This site on an Acinetobacter HTH iclR-type domain-containing protein asks a binder to solve several chemical problems at once. A small hydrophobic patch lies on a helix beside an aspartate, with arginines to one side and lysine-bearing and proline-bearing loops nearby. The binder, an antibody Fv, has to cover the nonpolar surface without leaving the neighbouring charges buried and unpaired.

Target sequence: MSKEYDFQTMDWCPSMHAVTQGEKMIRVLRQMMAKRGKTSVSDVMVLMEGNRRTVQRYLGQLEQAGYIQRDGATPAGFTVTEKTKQIFTVKVAA

Starting Fv: VH: QVQLVQSGAEVKKPGASVKVSCKAFGYTFTKYMIHWVRQAPGQGLEWVGWISPKIDKTGYAQKFQGRVTMTRDTSISTAYMELSRLRSDDTAVYYCAREDLGSFGFDIWGQGTMVTVSS VL: DIQMTQSPSSVSASVGDRVTIACRASESIDDFLNWYQQRPGKAPQLLIYAASNLQSGVPSRFSGSGSGTDFTLTINSLQPEDFATYYCQQDNSTPFTFGGGTKLEIK

All structures and outcomes here are computed predictions, and none has been checked at the bench. HC and LC mark the binder's heavy and light chains, and residues without either prefix belong to the target. Numbering runs sequentially along each chain and follows no antibody scheme.

In the starting design, HC Trp50, HC Ile55, HC Lys57 and LC Phe96 cover the patch formed by Met45, Val46 and Leu47, while HC Ser52 hydrogen-bonds to Asp43. HC Glu99 forms a salt bridge with Arg52, as LC Asp30 does with Arg53, and HC Leu101 rests on Pro75. Each trial is compared with the parent sequence, meaning the best design up to that point.

## Trial 1: HC M33F, S52A, I55F and G102F

Together, HC M33F, S52A, I55F and G102F give a predicted loss. The variant cannot be placed reliably on the target, so its contacts are unknown. Alanine lacks the hydroxyl that HC Ser52 offers Asp43, and the phenylalanines may crowd Ser42, the hydrophobic patch or Pro75, but no mutation can be singled out.

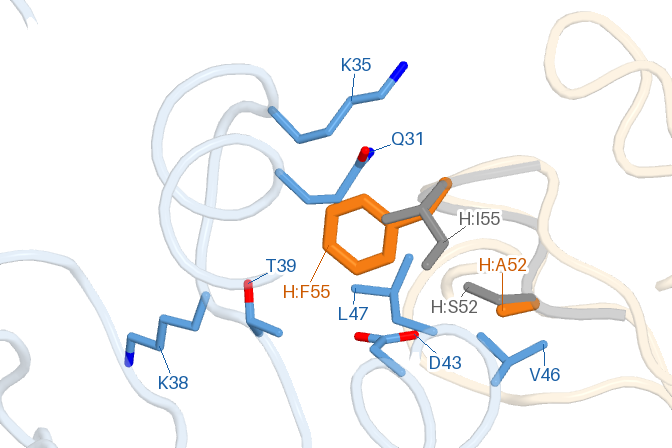
HC I55F and S52A are laid onto the parent's pose near Gln31, Asp43, Val46 and Leu47, with old side chains gray, new ones orange and target residues blue. In every panel, a dashed line is a polar contact in that particular model; the text counts only contacts that most of the models share.

## Trial 2: HC L101P

HC L101P is predicted to be helpful and enters the parent sequence. Proline lies against Pro75 just as leucine does, and elsewhere LC Asp91 gains a salt bridge to Arg52. Because proline restricts the backbone, it may hold CDR-H3 in a suitable shape while preserving the nonpolar contact.

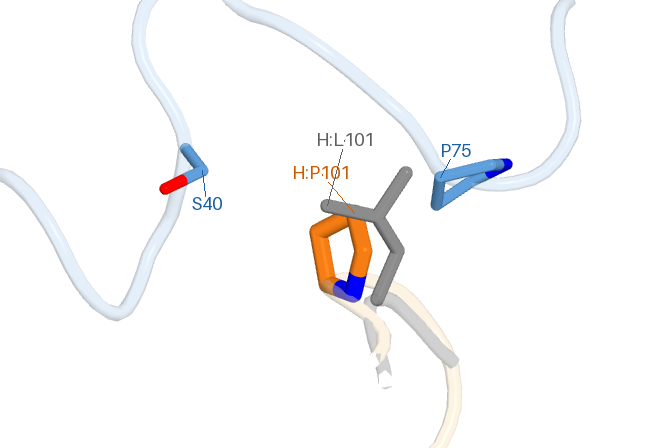
HC L101P is shown with Ser40 and Pro75.

## Trial 3: LC D91M

A large predicted loss follows from LC D91M. In the parent, the aspartate engages Arg52 through a backbone hydrogen bond and a salt bridge, whereas the variant has no dependable pose. Methionine could in principle keep the backbone bond, so the likelier problem is a longer, uncharged side chain beside the arginine.

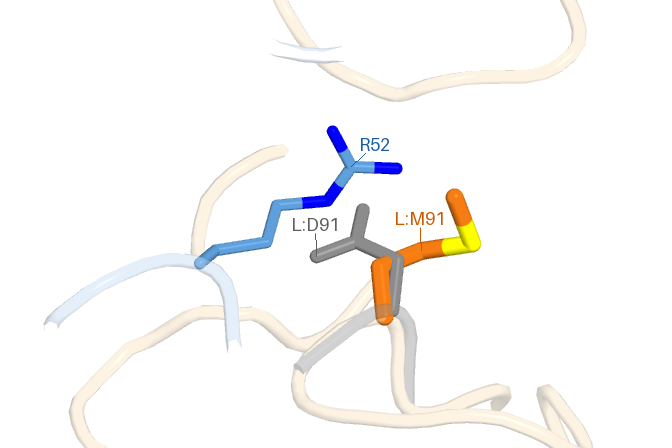
LC D91M is overlaid on the parent's pose beside Arg52.

## Trial 4: HC K54M

HC K54M brings a predicted gain and is carried forward. The parent's lysine lies against Lys35 and hydrogen-bonds to the Lys38 backbone, while methionine settles on Gly37. HC Ile55 picks up contact with Asp43, and the salt bridge from LC Asp91 to Arg52 drops out. Removing a positive charge beside a lysine-rich loop plausibly outweighs the lost polar interactions.

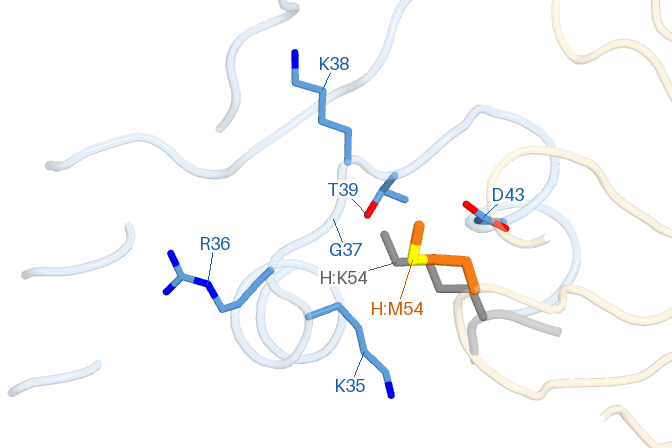
HC K54M appears alongside Lys35, Gly37, Lys38 and Thr39.

## Trial 5: HC W50V

HC W50V is predicted to be very harmful. Tryptophan spans Ser42, Met45 and Val46, but valine only grazes Val46. HC Ile55 also loses Gln31, and HC Phe104 loses Val41. A new contact between HC Met33 and Asp43 and the return of the LC Asp91 salt bridge do not compensate. Valine is hydrophobic too, so the breadth of the indole ring seems to be what matters.

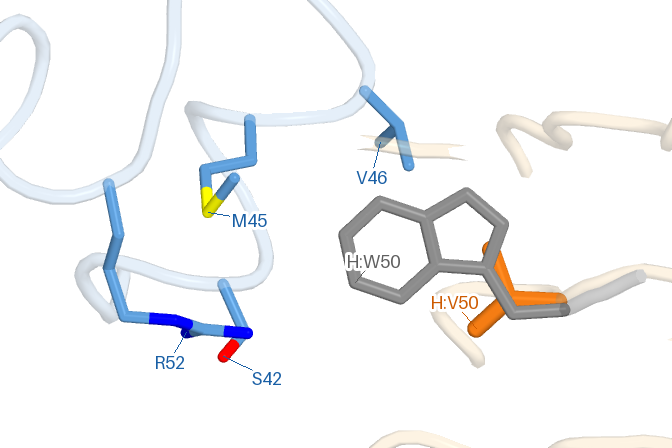
HC W50V is shown facing Ser42, Met45, Val46 and Arg52.

## Trial 6: LC N92L

With LC N92L there is a predicted gain, and the variant becomes the parent sequence. Leucine keeps the contact with Asn51 and the main-chain hydrogen bond to Arg52, and adds packing against Arg52 and Arg53. Arginine has a nonpolar stem beneath its charged tip, which may explain why leucine suits this spot. Farther away, HC Lys31 and HC Tyr32 reach Pro75 and HC Phe104 reaches Gln56, although HC Met54 leaves Gly37.

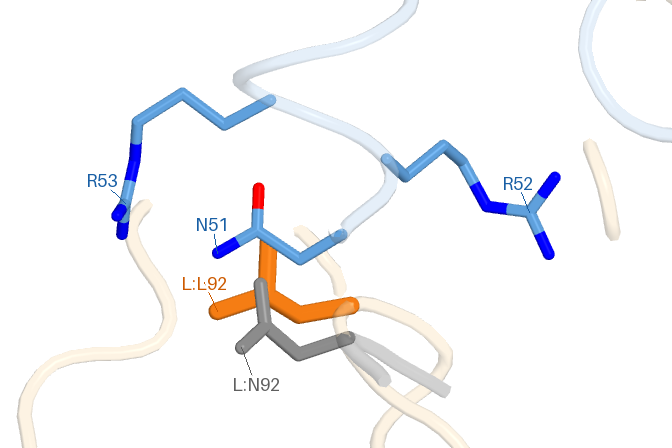
LC N92L is drawn with Asn51, Arg52 and Arg53.

## Trial 7: HC P101F

HC P101F produces a predicted loss, so proline stays. Phenylalanine gives up Pro75 for Lys38, Thr39, Ser40 and Gly77. Meanwhile, HC Lys31 and HC Tyr32 come away from Pro75, and HC Phe104 from Gln56. The larger ring appears to find its new neighbours at the expense of the surrounding fit.

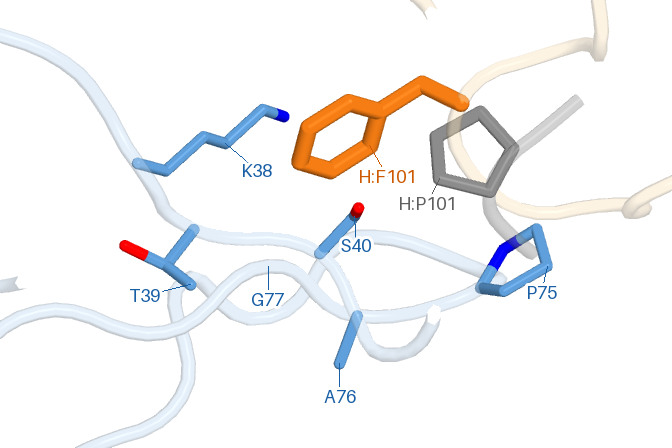
HC P101F is shown among Lys38, Thr39, Ser40, Pro75 and Gly77.

## Trial 8: HC Y32L and M54Y, LC D30T and F32W

Combining HC Y32L and M54Y with LC D30T and F32W leads to a large predicted loss. HC Leu32 fails to keep the tyrosine's contact with Pro75, which HC Lys31 also loses, and HC Phe104 parts from Gln56. At Arg53, LC Thr30 offers a hydrogen bond in place of a salt bridge, and LC Trp32 lacks the phenylalanine's packing. HC Tyr54 adds contacts with Gly37 and Lys38, but weaker engagement of Pro75 and Arg53 may count for more. The individual effects cannot be separated.

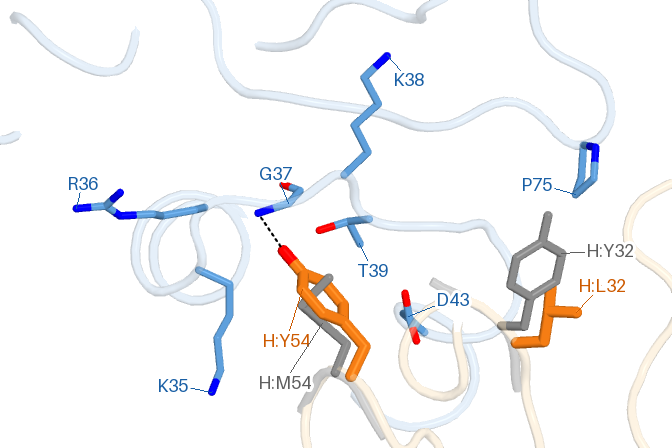
HC M54Y and Y32L appear with Lys35, Gly37, Lys38 and Pro75.

## Trial 9: HC M33Y, M54Y and P101F, LC D91F

The set of HC M33Y, M54Y and P101F with LC D91F is predicted to be strongly harmful. The parent residues meet Ser42, Lys35, Pro75 and Arg52, respectively, but the variant's placement is too uncertain for a comparison. HC P101F is already unfavorable alone, as is methionine in place of LC Asp91, so both positions are reasonable suspects.

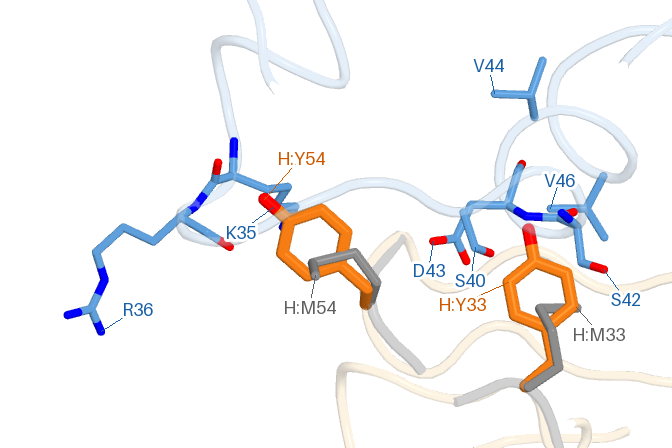
HC M33Y and M54Y are superimposed on the parent's pose near Lys35, Ser42, Asp43 and Val46.

## Trial 10: HC K31V

HC K31V is predicted to be harmless, with no advantage that would change the parent sequence. Lysine and valine both touch Pro75, which suggests that this contact needs neither a positive charge nor a long side chain.

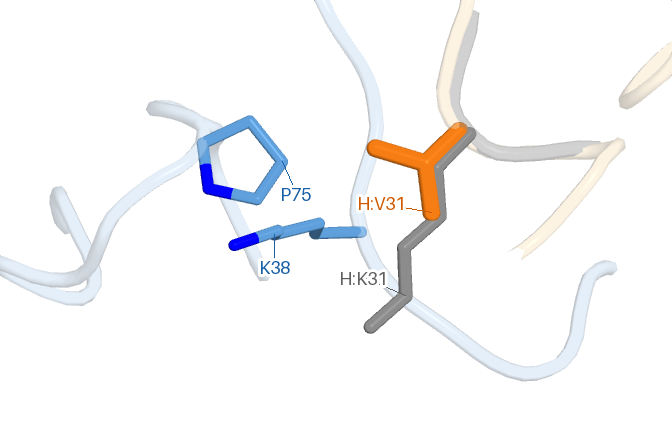
HC K31V is shown next to Lys38 and Pro75.

## Trial 11: LC S93T

LC S93T leaves the prediction essentially unchanged, and serine is retained. Threonine, with its extra methyl group, turns a glancing contact with Asn51 into a fuller one. That added packing seems to be worth little.

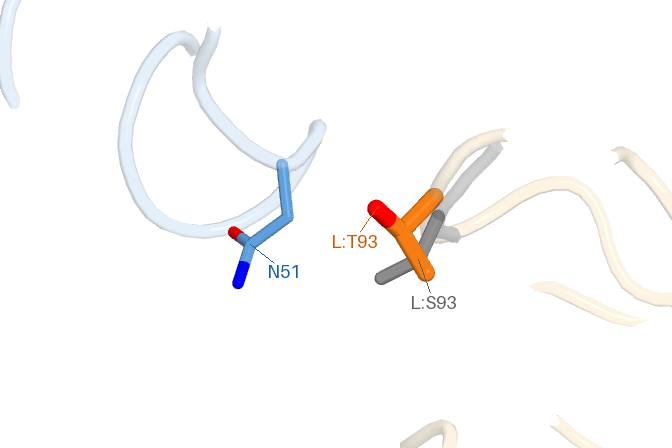
LC S93T is drawn beside Asn51.

## Trial 12: HC M33H

For HC M33H, the result is a predicted loss. Histidine keeps methionine's contact with Ser42, adds Val46 and hydrogen-bonds to Asp43, while HC Lys31 loses Pro75. These contacts do not readily explain the outcome. A rigid polar ring may cost more to bury here than a flexible, nonpolar methionine.

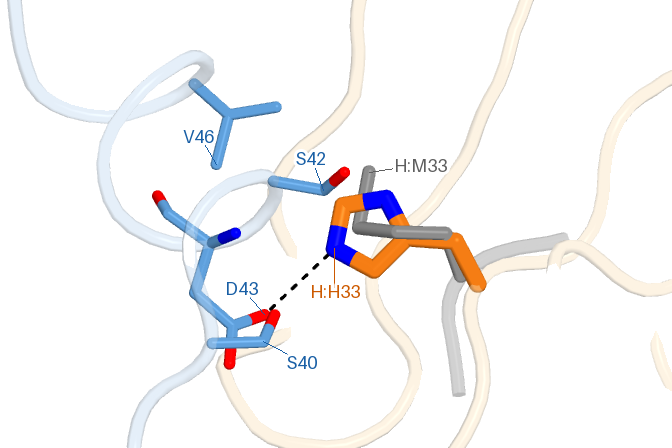
HC M33H is shown with Ser40, Ser42, Asp43 and Val46.

## Trial 13: HC M54R, K57T and G102I, LC L92I

HC M54R, K57T and G102I, made together with LC L92I, give a large predicted loss. HC Arg54 trades packing on Lys35 for a salt bridge to Asp43 and hydrogen bonds to Thr39 and the Arg36 backbone. HC Thr57 keeps Val46, and HC Ile102 reaches Thr74 and Pro75 where glycine only brushes Ala76.

However, the Fv shifts on the target. LC Ile92 lacks leucine's packing on Arg52 and Arg53, HC Lys31 and HC Tyr32 leave Pro75, and HC Phe104 leaves Val41. The new interactions apparently cannot repay this rearrangement, whichever mutations cause it.

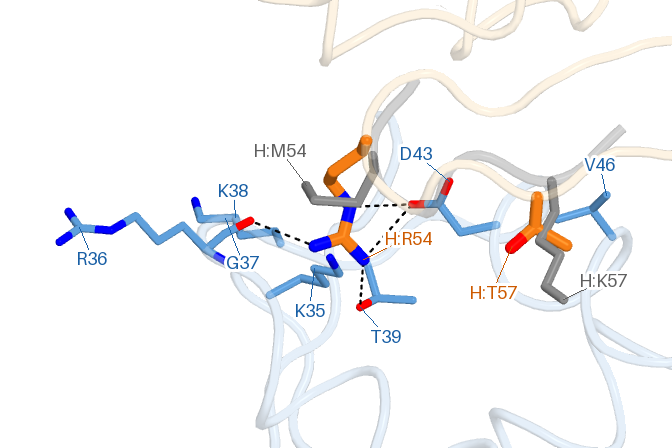
HC M54R and K57T appear with Lys35, Arg36, Thr39, Asp43 and Val46.

## Trial 14: HC K31D, I55Y and F104G, LC N53T

HC K31D, I55Y and F104G plus LC N53T are predicted to be helpful as a group, and all pass into the parent sequence. HC Tyr55 keeps isoleucine's contacts with Gln31 and Leu47, gives up Val46, and extends to Lys35, Thr39 and Asp43, with a hydrogen bond to Thr39. Nearby, HC Met54 gains Gly37 and a backbone hydrogen bond to Lys35, and HC Met33 meets Asp43.

HC Asp31 still touches Pro75, HC Gly104 gives up the ring's contacts with Val41, Arg52 and Gln56, and LC position 53 has no lasting contact before or after. Tyrosine's fit to a partly polar surface is an attractive explanation, but no variant isolates it.

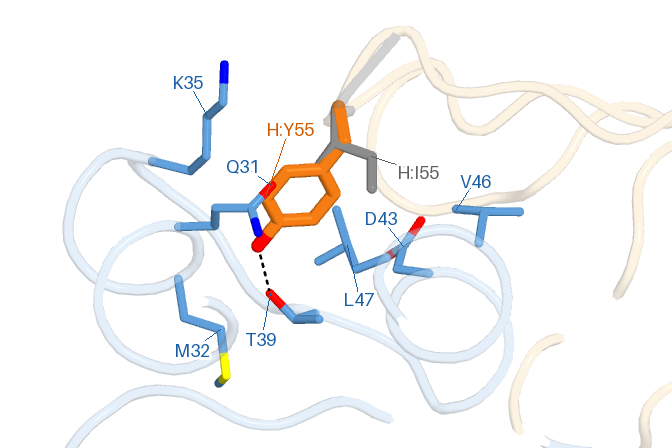
HC I55Y is shown among Gln31, Lys35, Thr39, Asp43, Val46 and Leu47.

## Trial 15: HC S52D

HC S52D causes a large predicted loss and is not kept. The parent's serine hydrogen-bonds to Asp43, and no trustworthy pose emerges for the variant. Aspartate would replace a hydrogen-bond donor with a carboxylate facing another carboxylate, so charge repulsion is a likely cause.

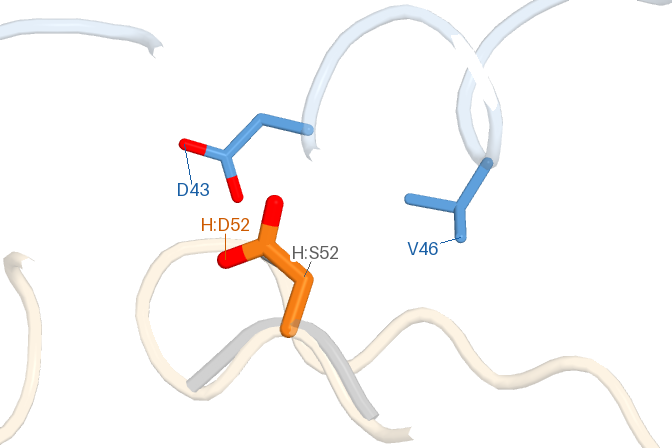
HC S52D is laid onto the parent's pose beside Asp43 and Val46.

## The best design and what the target favors

The best design is the trial 14 variant, a large predicted gain over the start with a confidently modelled interface. It carries HC K31D, K54M, I55Y, L101P and F104G, along with LC N53T and N92L.

Final Fv: VH: QVQLVQSGAEVKKPGASVKVSCKAFGYTFTDYMIHWVRQAPGQGLEWVGWISPMYDKTGYAQKFQGRVTMTRDTSISTAYMELSRLRSDDTAVYYCAREDPGSGGFDIWGQGTMVTVSS VL: DIQMTQSPSSVSASVGDRVTIACRASESIDDFLNWYQQRPGKAPQLLIYAASTLQSGVPSRFSGSGSGTDFTLTINSLQPEDFATYYCQQDLSTPFTFGGGTKLEIK

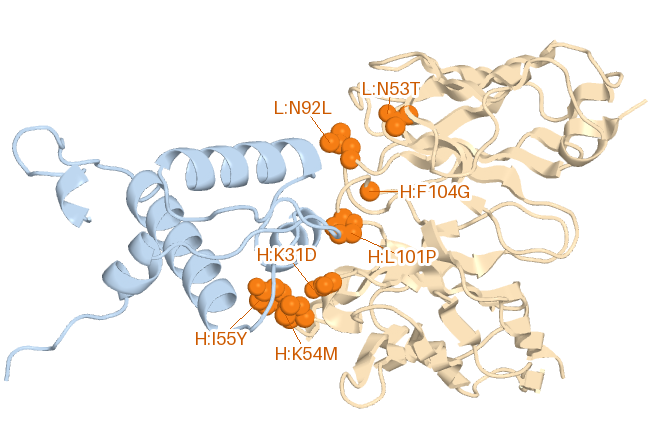
The whole final complex shows the target in pale blue and the binder in pale orange, with side chains that differ from the start as orange spheres.

The predictions favor a broad aromatic at HC 50 over Met45 and Val46, and a small, neutral hydrogen-bond donor at HC 52 facing Asp43. Around Arg52 and Arg53, they favor aspartate at LC 91 and leucine at LC 92. HC Glu99, LC Asp30 and LC Phe32 also engage these arginines, although none is tested alone. Proline at HC 101 suits Pro75, and methionine is preferred to lysine at HC 54 and to histidine at HC 33. Tyrosine at HC 55 is supported only as part of a group, while HC 31 and LC 93 tolerate the changes tried.

The same predictions argue against shrinking HC Trp50, placing an acid opposite Asp43, making LC 91 hydrophobic or putting a bulky ring at HC 101. Adding several large side chains at once also fares poorly, and extra contacts at a mutated position are no assurance of a predicted gain when its neighbours lose theirs.